# Nanobody variants against a rice arsenate reductase

The target is the rhodanese domain of arsenate reductase 2.1 from Oryza sativa subsp. japonica.

Target sequence: SNPRVAIIDVRDEERSYQAHIGGSHHFSSRSFAARLPELARATGDKDTVVFHCALSKVRGPSCAKMFSDYLSETKEESGTKNIMVLERGFNGWELSGQPVCR

Starting nanobody, numbered sequentially rather than by an antibody scheme: AVQLQASGGGFVQPGGSLRLSCAASGFTISGYSMGWFRQAPGKEREFVSAITGSGGSPAYADSVKGRFTISRDNSKNTVYLQMNSLRAEDTATYYCAAAGAYIIIGENLDLMDYWGQGTQVTVSS

In silico complex, binder last:
């Protein structure tokens, strides 16, 4: 199978003044619901979509659930099969020494 | 009202088998990812097994691979966990849980929409 993965950063202001995961897409939690069709198009060729916020405790899981519900309601046009949340969010990624972009 | 009713636990010798059942009411499991978790006293609740609503192979924690099998019967709105070759370290309260169809059930407990009450499994020599 093709393990094509999209990483979705749902942080709000933090994205503009903190580092981020390279290649990640910013879909701010504040406007997330309105941008669901855009997200579905942007990730249609990805089999796995991974959400994160700063800690992945509130915004990340909430947006992941919303996206799952959205895909369940639409006709199947998406290649997405899997939705995950990055454990410990961006803060955990950065603290573990993983690469970031500024 | 949504409920997940887990049953089938009990006392068993090491090497023995049990089959857990999780009957759902208030929703249809065919549109959900379903999973089993367990919690021993003094430990955190941990992932055991899951079956995704969108398709794909069942997933298992490394500690149970080859011994446990998850399955679902949509006509009975029930998910099962067949537990073979049981060991003392499998002793725990086992909980079933449900999440959206595309959600990969794993260590992040905040993704679950619903939790069952749990059923006790005790493996003692």
């Amino acid at each position: 199978s093709n393990p094509r993965v999209a990483i979705i950063d749902v942080r709000d202001e933090e994205r503009s003044y903190q580092a981020h995961i390279g290649g990640s897409h910013h879909f701010s939690s504040r406007s997330f619901a309105a941008r669901l069709p855009e997200l579905a198009r942007a990730t249609g060729d990805k089999d796995t979509v991974v959400f994160h916020c700063a800690l992945s405790k509130v915004r990340g899981p909430s947006c992941a659930k919303m996206f799952s519900d959205y895909l369940s309601e639409t006709k199947e046009e998406s290649g997405t099969k899997n939705i995950m949340v990055l454990e410990r969010g961006f803060n955990g990624w950065e603290l573990s020494g993983q690469p970031v972009c500024r | 009202a949504v409920q997940l009713q887990a049953s089938g636990g009990g006392f068993v010798q090491p090497g023995g088998s049990l089959r857990l059942s999780c009957a759902a009411s208030g929703f249809t499991i065919s549109g959900y990812s379903m999973g089993w978790f367990r919690q021993a006293p003094g430990k955190e609740r941990e992932f055991v097994s899951a079956i995704t609503g969108s398709g794909g192979s069942p997933a298992y924690a490394d500690s149970v691979k080859g011994r446990f099998t998850i399955s679902r019967d949509n006509s009975k709105n029930t998910v099962y966990l067949q537990m073979n070759s049981l060991r003392a370290e499998d002793t725990a309260t086992y909980y079933c849980a449900a999440a959206g169809a595309y959600i990969i059930i794993g260590e992040n407990l905040d993704l679950m929409d619903y939790w069952g009450q749990g059923t006790q499994v005790t493996v003692s020599s």

All structures and mutation effects described here are computed predictions, not measurements.

## 1. M112D

The starting nanobody is the first baseline. Its M112, in CDR3, only grazes target K65 and is changed to aspartate. The variant ranks far worse, and the model cannot place it reliably. An acid near a lysine might seem attractive, but methionine may be needed to support the loop; its slight target contact does not explain the loss.

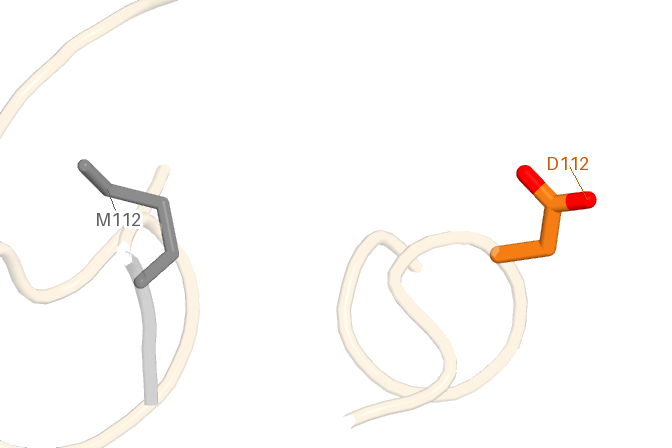
M112D laid onto the baseline pose, with the old side chain gray and the new one orange; target residues, blue in other close-ups, are too distant to be drawn. These views use one predicted model apiece and draw its polar contacts as dashes; the discussion ignores those that don't recur across predictions.

## 2. I103M

Methionine replaces CDR3 residue I103, which rests against A64 and S68 on a target helix and I83 on a target strand. Predicted binding is reduced. No dependable complex emerges, perhaps because a flexible, unbranched chain fits less well between helix and strand.

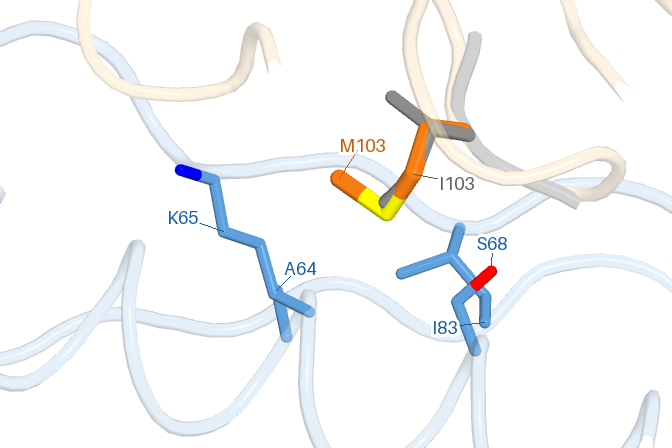
I103M beside target A64, K65, S68 and I83.

## 3. I103L

The same isoleucine, against target A64, S68 and I83, now becomes leucine. Predicted binding is essentially unchanged, so the baseline keeps I103. Leucine retains those partners and adds K65, while binder D110 loses contact with target P61. The site seems to accept either branched shape.

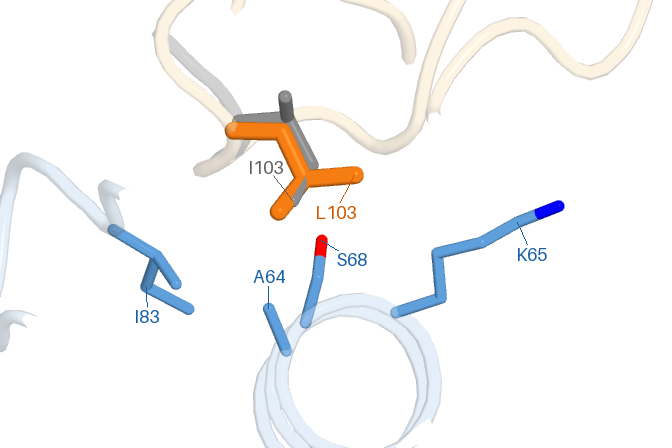
I103L with target A64, K65, S68 and I83.

## 4. I104V

In CDR3, I104 lies against target N82 and M84 and forms a backbone-to-backbone hydrogen bond with I83. Shortening it to valine gives a variant that ranks better and becomes the baseline. Valine makes the same contacts, so they do not explain the gain. Possibly the smaller side chain, still β-branched, sits more easily along the target strand.

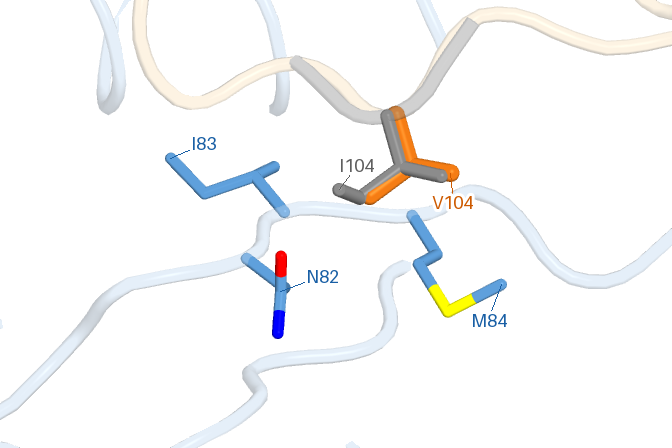
I104V next to target N82, I83 and M84.

## 5. L111F

L111 in CDR3 covers the nonpolar target residues P61 and V85. With phenylalanine here, the nanobody is expected to be a much weaker binder. The ring still reaches both residues, which suggests that this patch selects for shape as well as hydrophobicity.

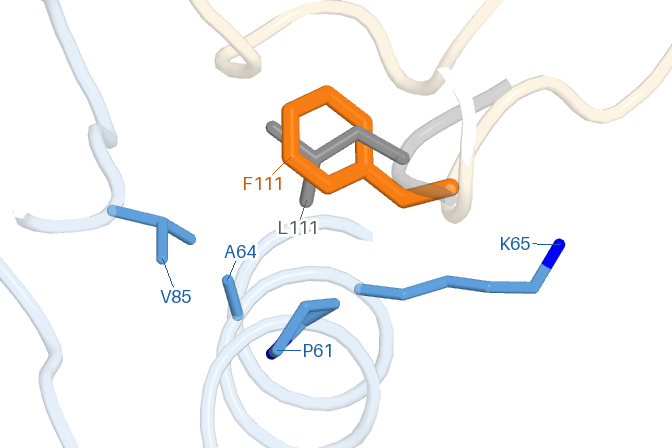
L111F among target P61, A64, K65 and V85.

## 6. G100A

This mutation adds a methyl group to G100, a CDR3 residue in marginal contact with target S68. By the model, the variant is far less likely to bind, and its placement is uncertain. The loop may need a backbone conformation that favors glycine, or may lack room for a side chain.

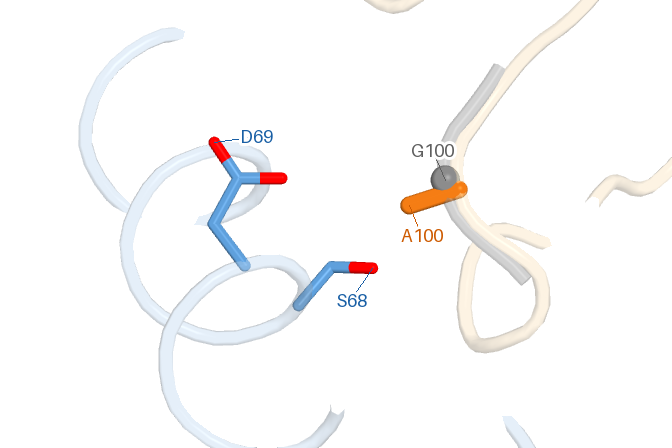
G100A laid onto the baseline pose, near target S68 and D69.

## 7. L111W

Binder L111, on target P61 and V85, is exchanged for tryptophan. Predicted binding falls sharply, leaving no trustworthy arrangement of the two proteins. Together with L111F, this suggests that aromatic rings are too bulky here.

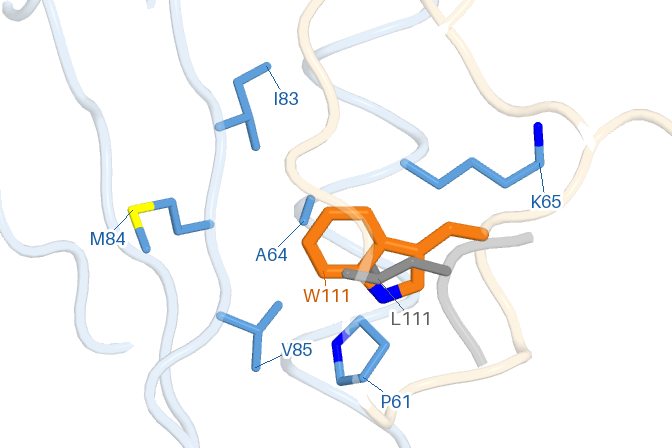
L111W with target P61, A64, K65, I83, M84 and V85.

## 8. G100P

Proline takes the place of binder G100, which just brushes target S68. The variant ranks far below the baseline and has no reliable pose. Proline both restricts the backbone and adds bulk, so either explanation offered for alanine could apply.

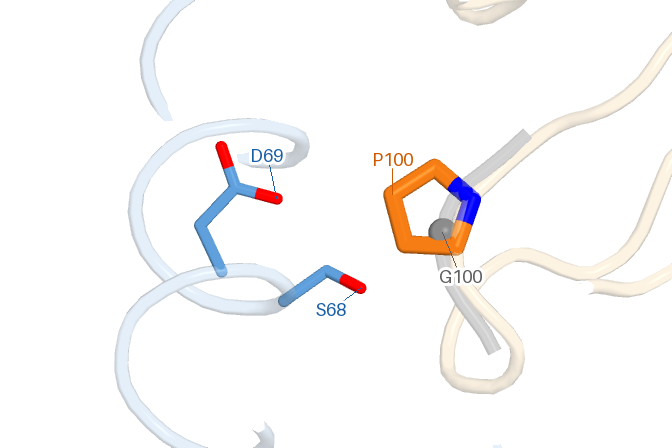
G100P placed on the baseline pose beside target S68 and D69.

## 9. N108S

CDR3 residue N108 hydrogen-bonds to the backbone of target S56, while its own backbone bonds to E87. Changing it to serine greatly reduces predicted binding. The model finds no convincing complex. Serine is also polar, but it is probably too short to reproduce asparagine's reach.

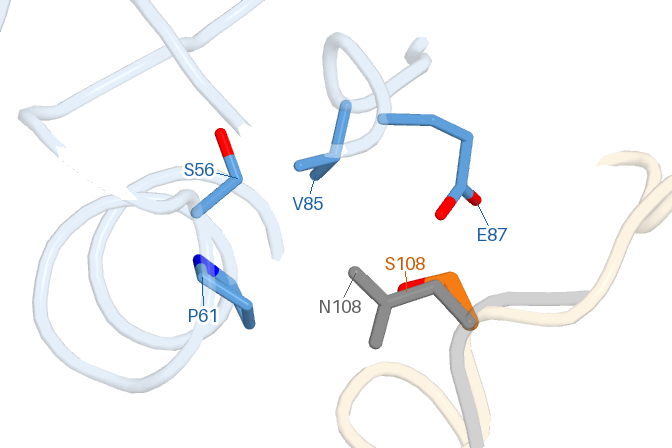
N108S on the baseline pose, with target S56, P61, V85 and E87.

## 10. Y102L, V104N, E107Y and L111D

These CDR3 mutations come together. Binder Y102 lies across target S68, L71, S72, T80, K81 and I83, and V104 against N82 and M84; both pair with the I83 backbone. Binder E107 skims target E87, and L111 covers P61 and V85.

The combination ranks far worse and cannot be positioned with confidence. Putting polar groups at the packing positions 104 and 111 is a plausible cause, but no mutation can be singled out.

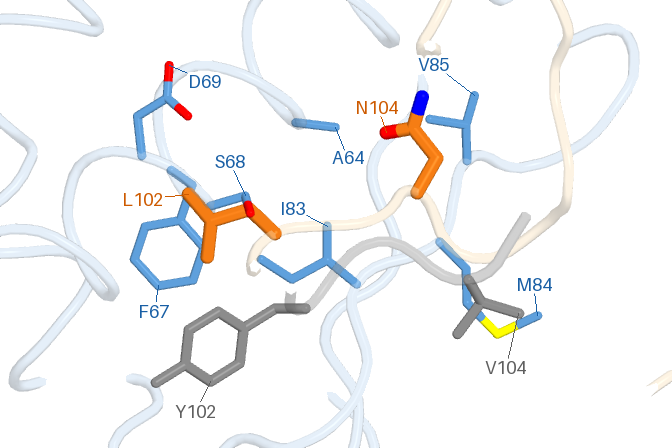
Y102L and V104N laid onto the baseline pose, with target residues including S68, I83 and M84.

## 11. V104W

Binder V104, beside target N82 and M84 and backbone-bonded to I83, grows to tryptophan. A much weaker binder is expected. Those contacts survive, but neighboring I103 loses its hold on target A64. The large ring may nudge the loop aside, consistent with valine outranking isoleucine here.

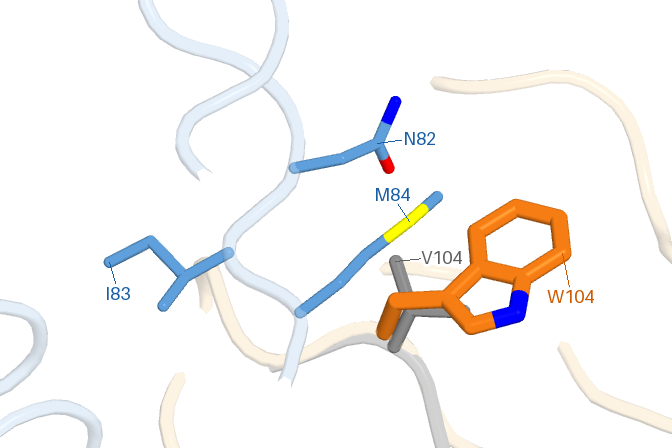
V104W alongside target N82, I83 and M84.

## 12. S54P

In CDR2, S54 hydrogen-bonds to the backbone of target K81. Substituting proline leaves predicted binding about where it was, and serine stays. Proline makes no persistent target contact, so that hydrogen bond appears to contribute little.

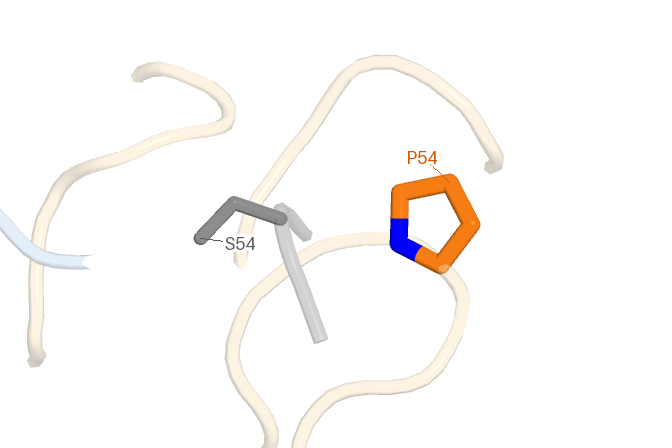
S54P, with the baseline nanobody laid onto the variant's pose and no target residue near enough to draw.

## 13. Y102I

Isoleucine replaces binder Y102, which spans target S68, L71, S72, T80, K81 and I83 and pairs with the I83 backbone. The model rates this variant much less likely to bind and gives it no clear pose. A short, β-branched side chain probably cannot cover the same surface.

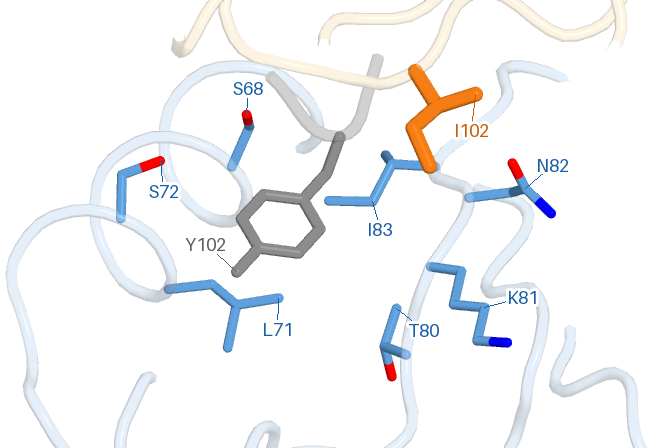
Y102I on the baseline pose, amid target S68, L71, S72 and T80 through I83.

## 14. Y102R

The same tyrosine, stretching from the target helix to T80, K81 and I83, becomes arginine. Predicted binding improves, and this variant is the new baseline.

R102 gives up target S68 and S72, keeps L71, T80, K81 and I83 along with the backbone pairing, and adds a hydrogen bond to the T80 backbone. Elsewhere, binder N108 gains target P61 and L111 gains K65, while I103 loses A64. Arginine likely supplies the reach that isoleucine lacks, with a tip suited to bonding a backbone carbonyl.

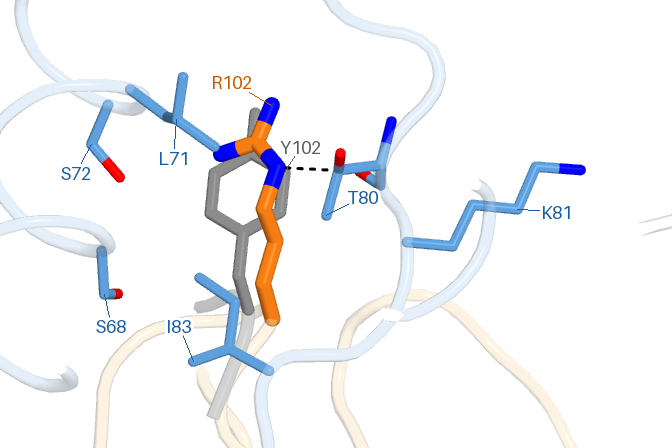
Y102R with target S68, L71, S72, T80, K81 and I83.

## 15. S54G

Binder S54, which now both touches target K81 and bonds to its backbone, is trimmed to glycine. The ranking hardly moves, and the baseline stands. Glycine has no lasting target contact, and binder L111 loses target K65. As with proline, the serine's interactions look dispensable.

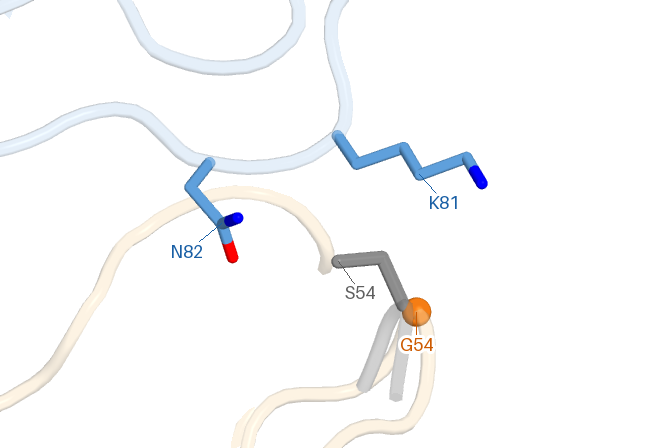
S54G near target K81 and N82.

## 16. S54R, G100N, N108M and D110I

Before these mutations, binder S54 engages target K81 and N108 rests on P61 and V85. Binder G100 has only glancing contact with target S68, as does D110 with K57 and K65. The variant ranks far worse, with no credible pose. Earlier single mutations make positions 100 and 108 the likeliest culprits, although these particular substitutions are not tested separately.

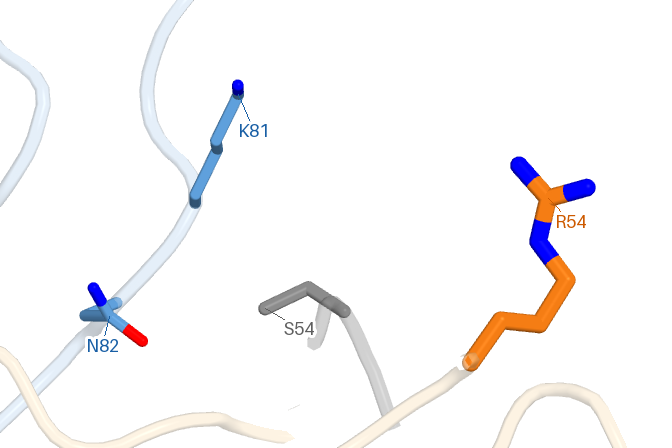
S54R laid onto the baseline pose, by target K81 and N82.

## 17. T52H, I103V, E107H and D110S

In the baseline, T52 of CDR2 scarcely reaches target N82, and binder I103 sits on S68 and I83. Binder E107 presses against the like-charged target E87, while D110 grazes K57 and K65. With all four mutated, the nanobody is expected to be a stronger binder, and it becomes the baseline.

H52 hydrogen-bonds to target N82 and the K81 backbone, while binder S54 lets go of K81. H107 retains contact with target E87 without the charge repulsion. V103 only lightly touches target S68 and I83, and S110 is similarly loose against P61 and K65. The new hydrogen bonds and the relief of repulsion could both help, but their contributions cannot be separated.

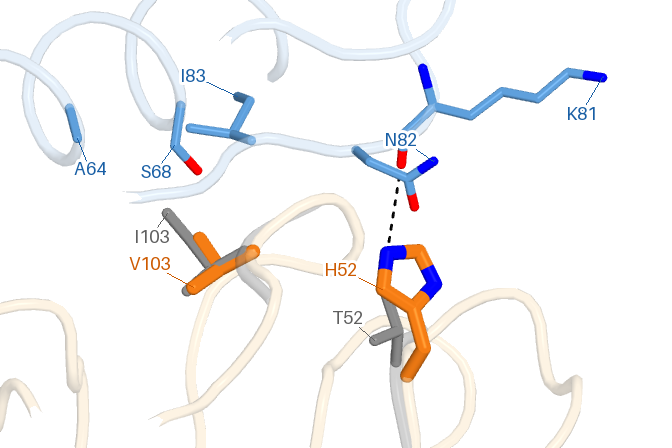
I103V and T52H with target A64, S68, K81, N82 and I83.

## What the predictions favor

The best design overall is variant 17, which ranks far better than the start and has a confidently predicted interface. It carries T52H, Y102R, I103V, I104V, E107H and D110S.

Final sequence: AVQLQASGGGFVQPGGSLRLSCAASGFTISGYSMGWFRQAPGKEREFVSAIHGSGGSPAYADSVKGRFTISRDNSKNTVYLQMNSLRAEDTATYYCAAAGARVVIGHNLSLMDYWGQGTQVTVSS

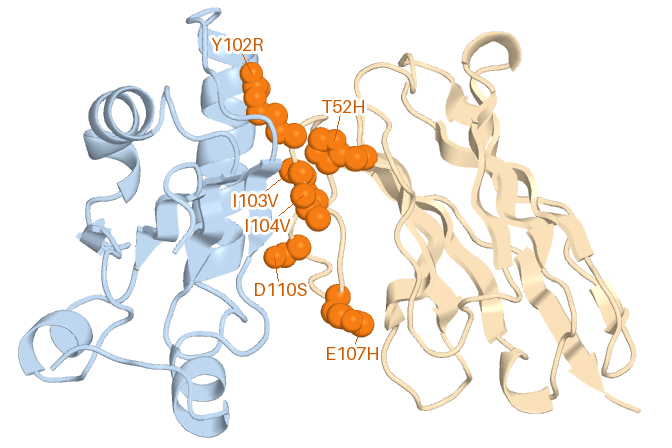
The whole final complex, with the target pale blue, the binder pale orange and side chains that differ from the start as orange spheres.

The predictions favor a CDR3 that pairs its backbone with target I83 through positions 102 and 104. Position 102 does best with arginine, long enough to lie against target L71 and K81 and bond to the T80 backbone. Position 104 favors compact valine against N82 and M84. Leucine suits 111, over target P61, A64 and V85, and G100, N108 and M112 are worth preserving. Binder D113 forms a salt bridge with target K65, though it lies near the like-charged D69 and is never varied.

Position 103 accepts branched aliphatic residues, and 54 tolerates proline or glycine. Histidines at 52, facing target K81 and N82, and at 107, facing E87, are supported only as part of a combination, as are V103 and S110.

The predictions argue against aromatic bulk at 104 or 111, isoleucine at 102, methionine at 103, serine at 108 and aspartate at 112. They also caution against replacing G100: a residue can matter greatly while hardly touching the target.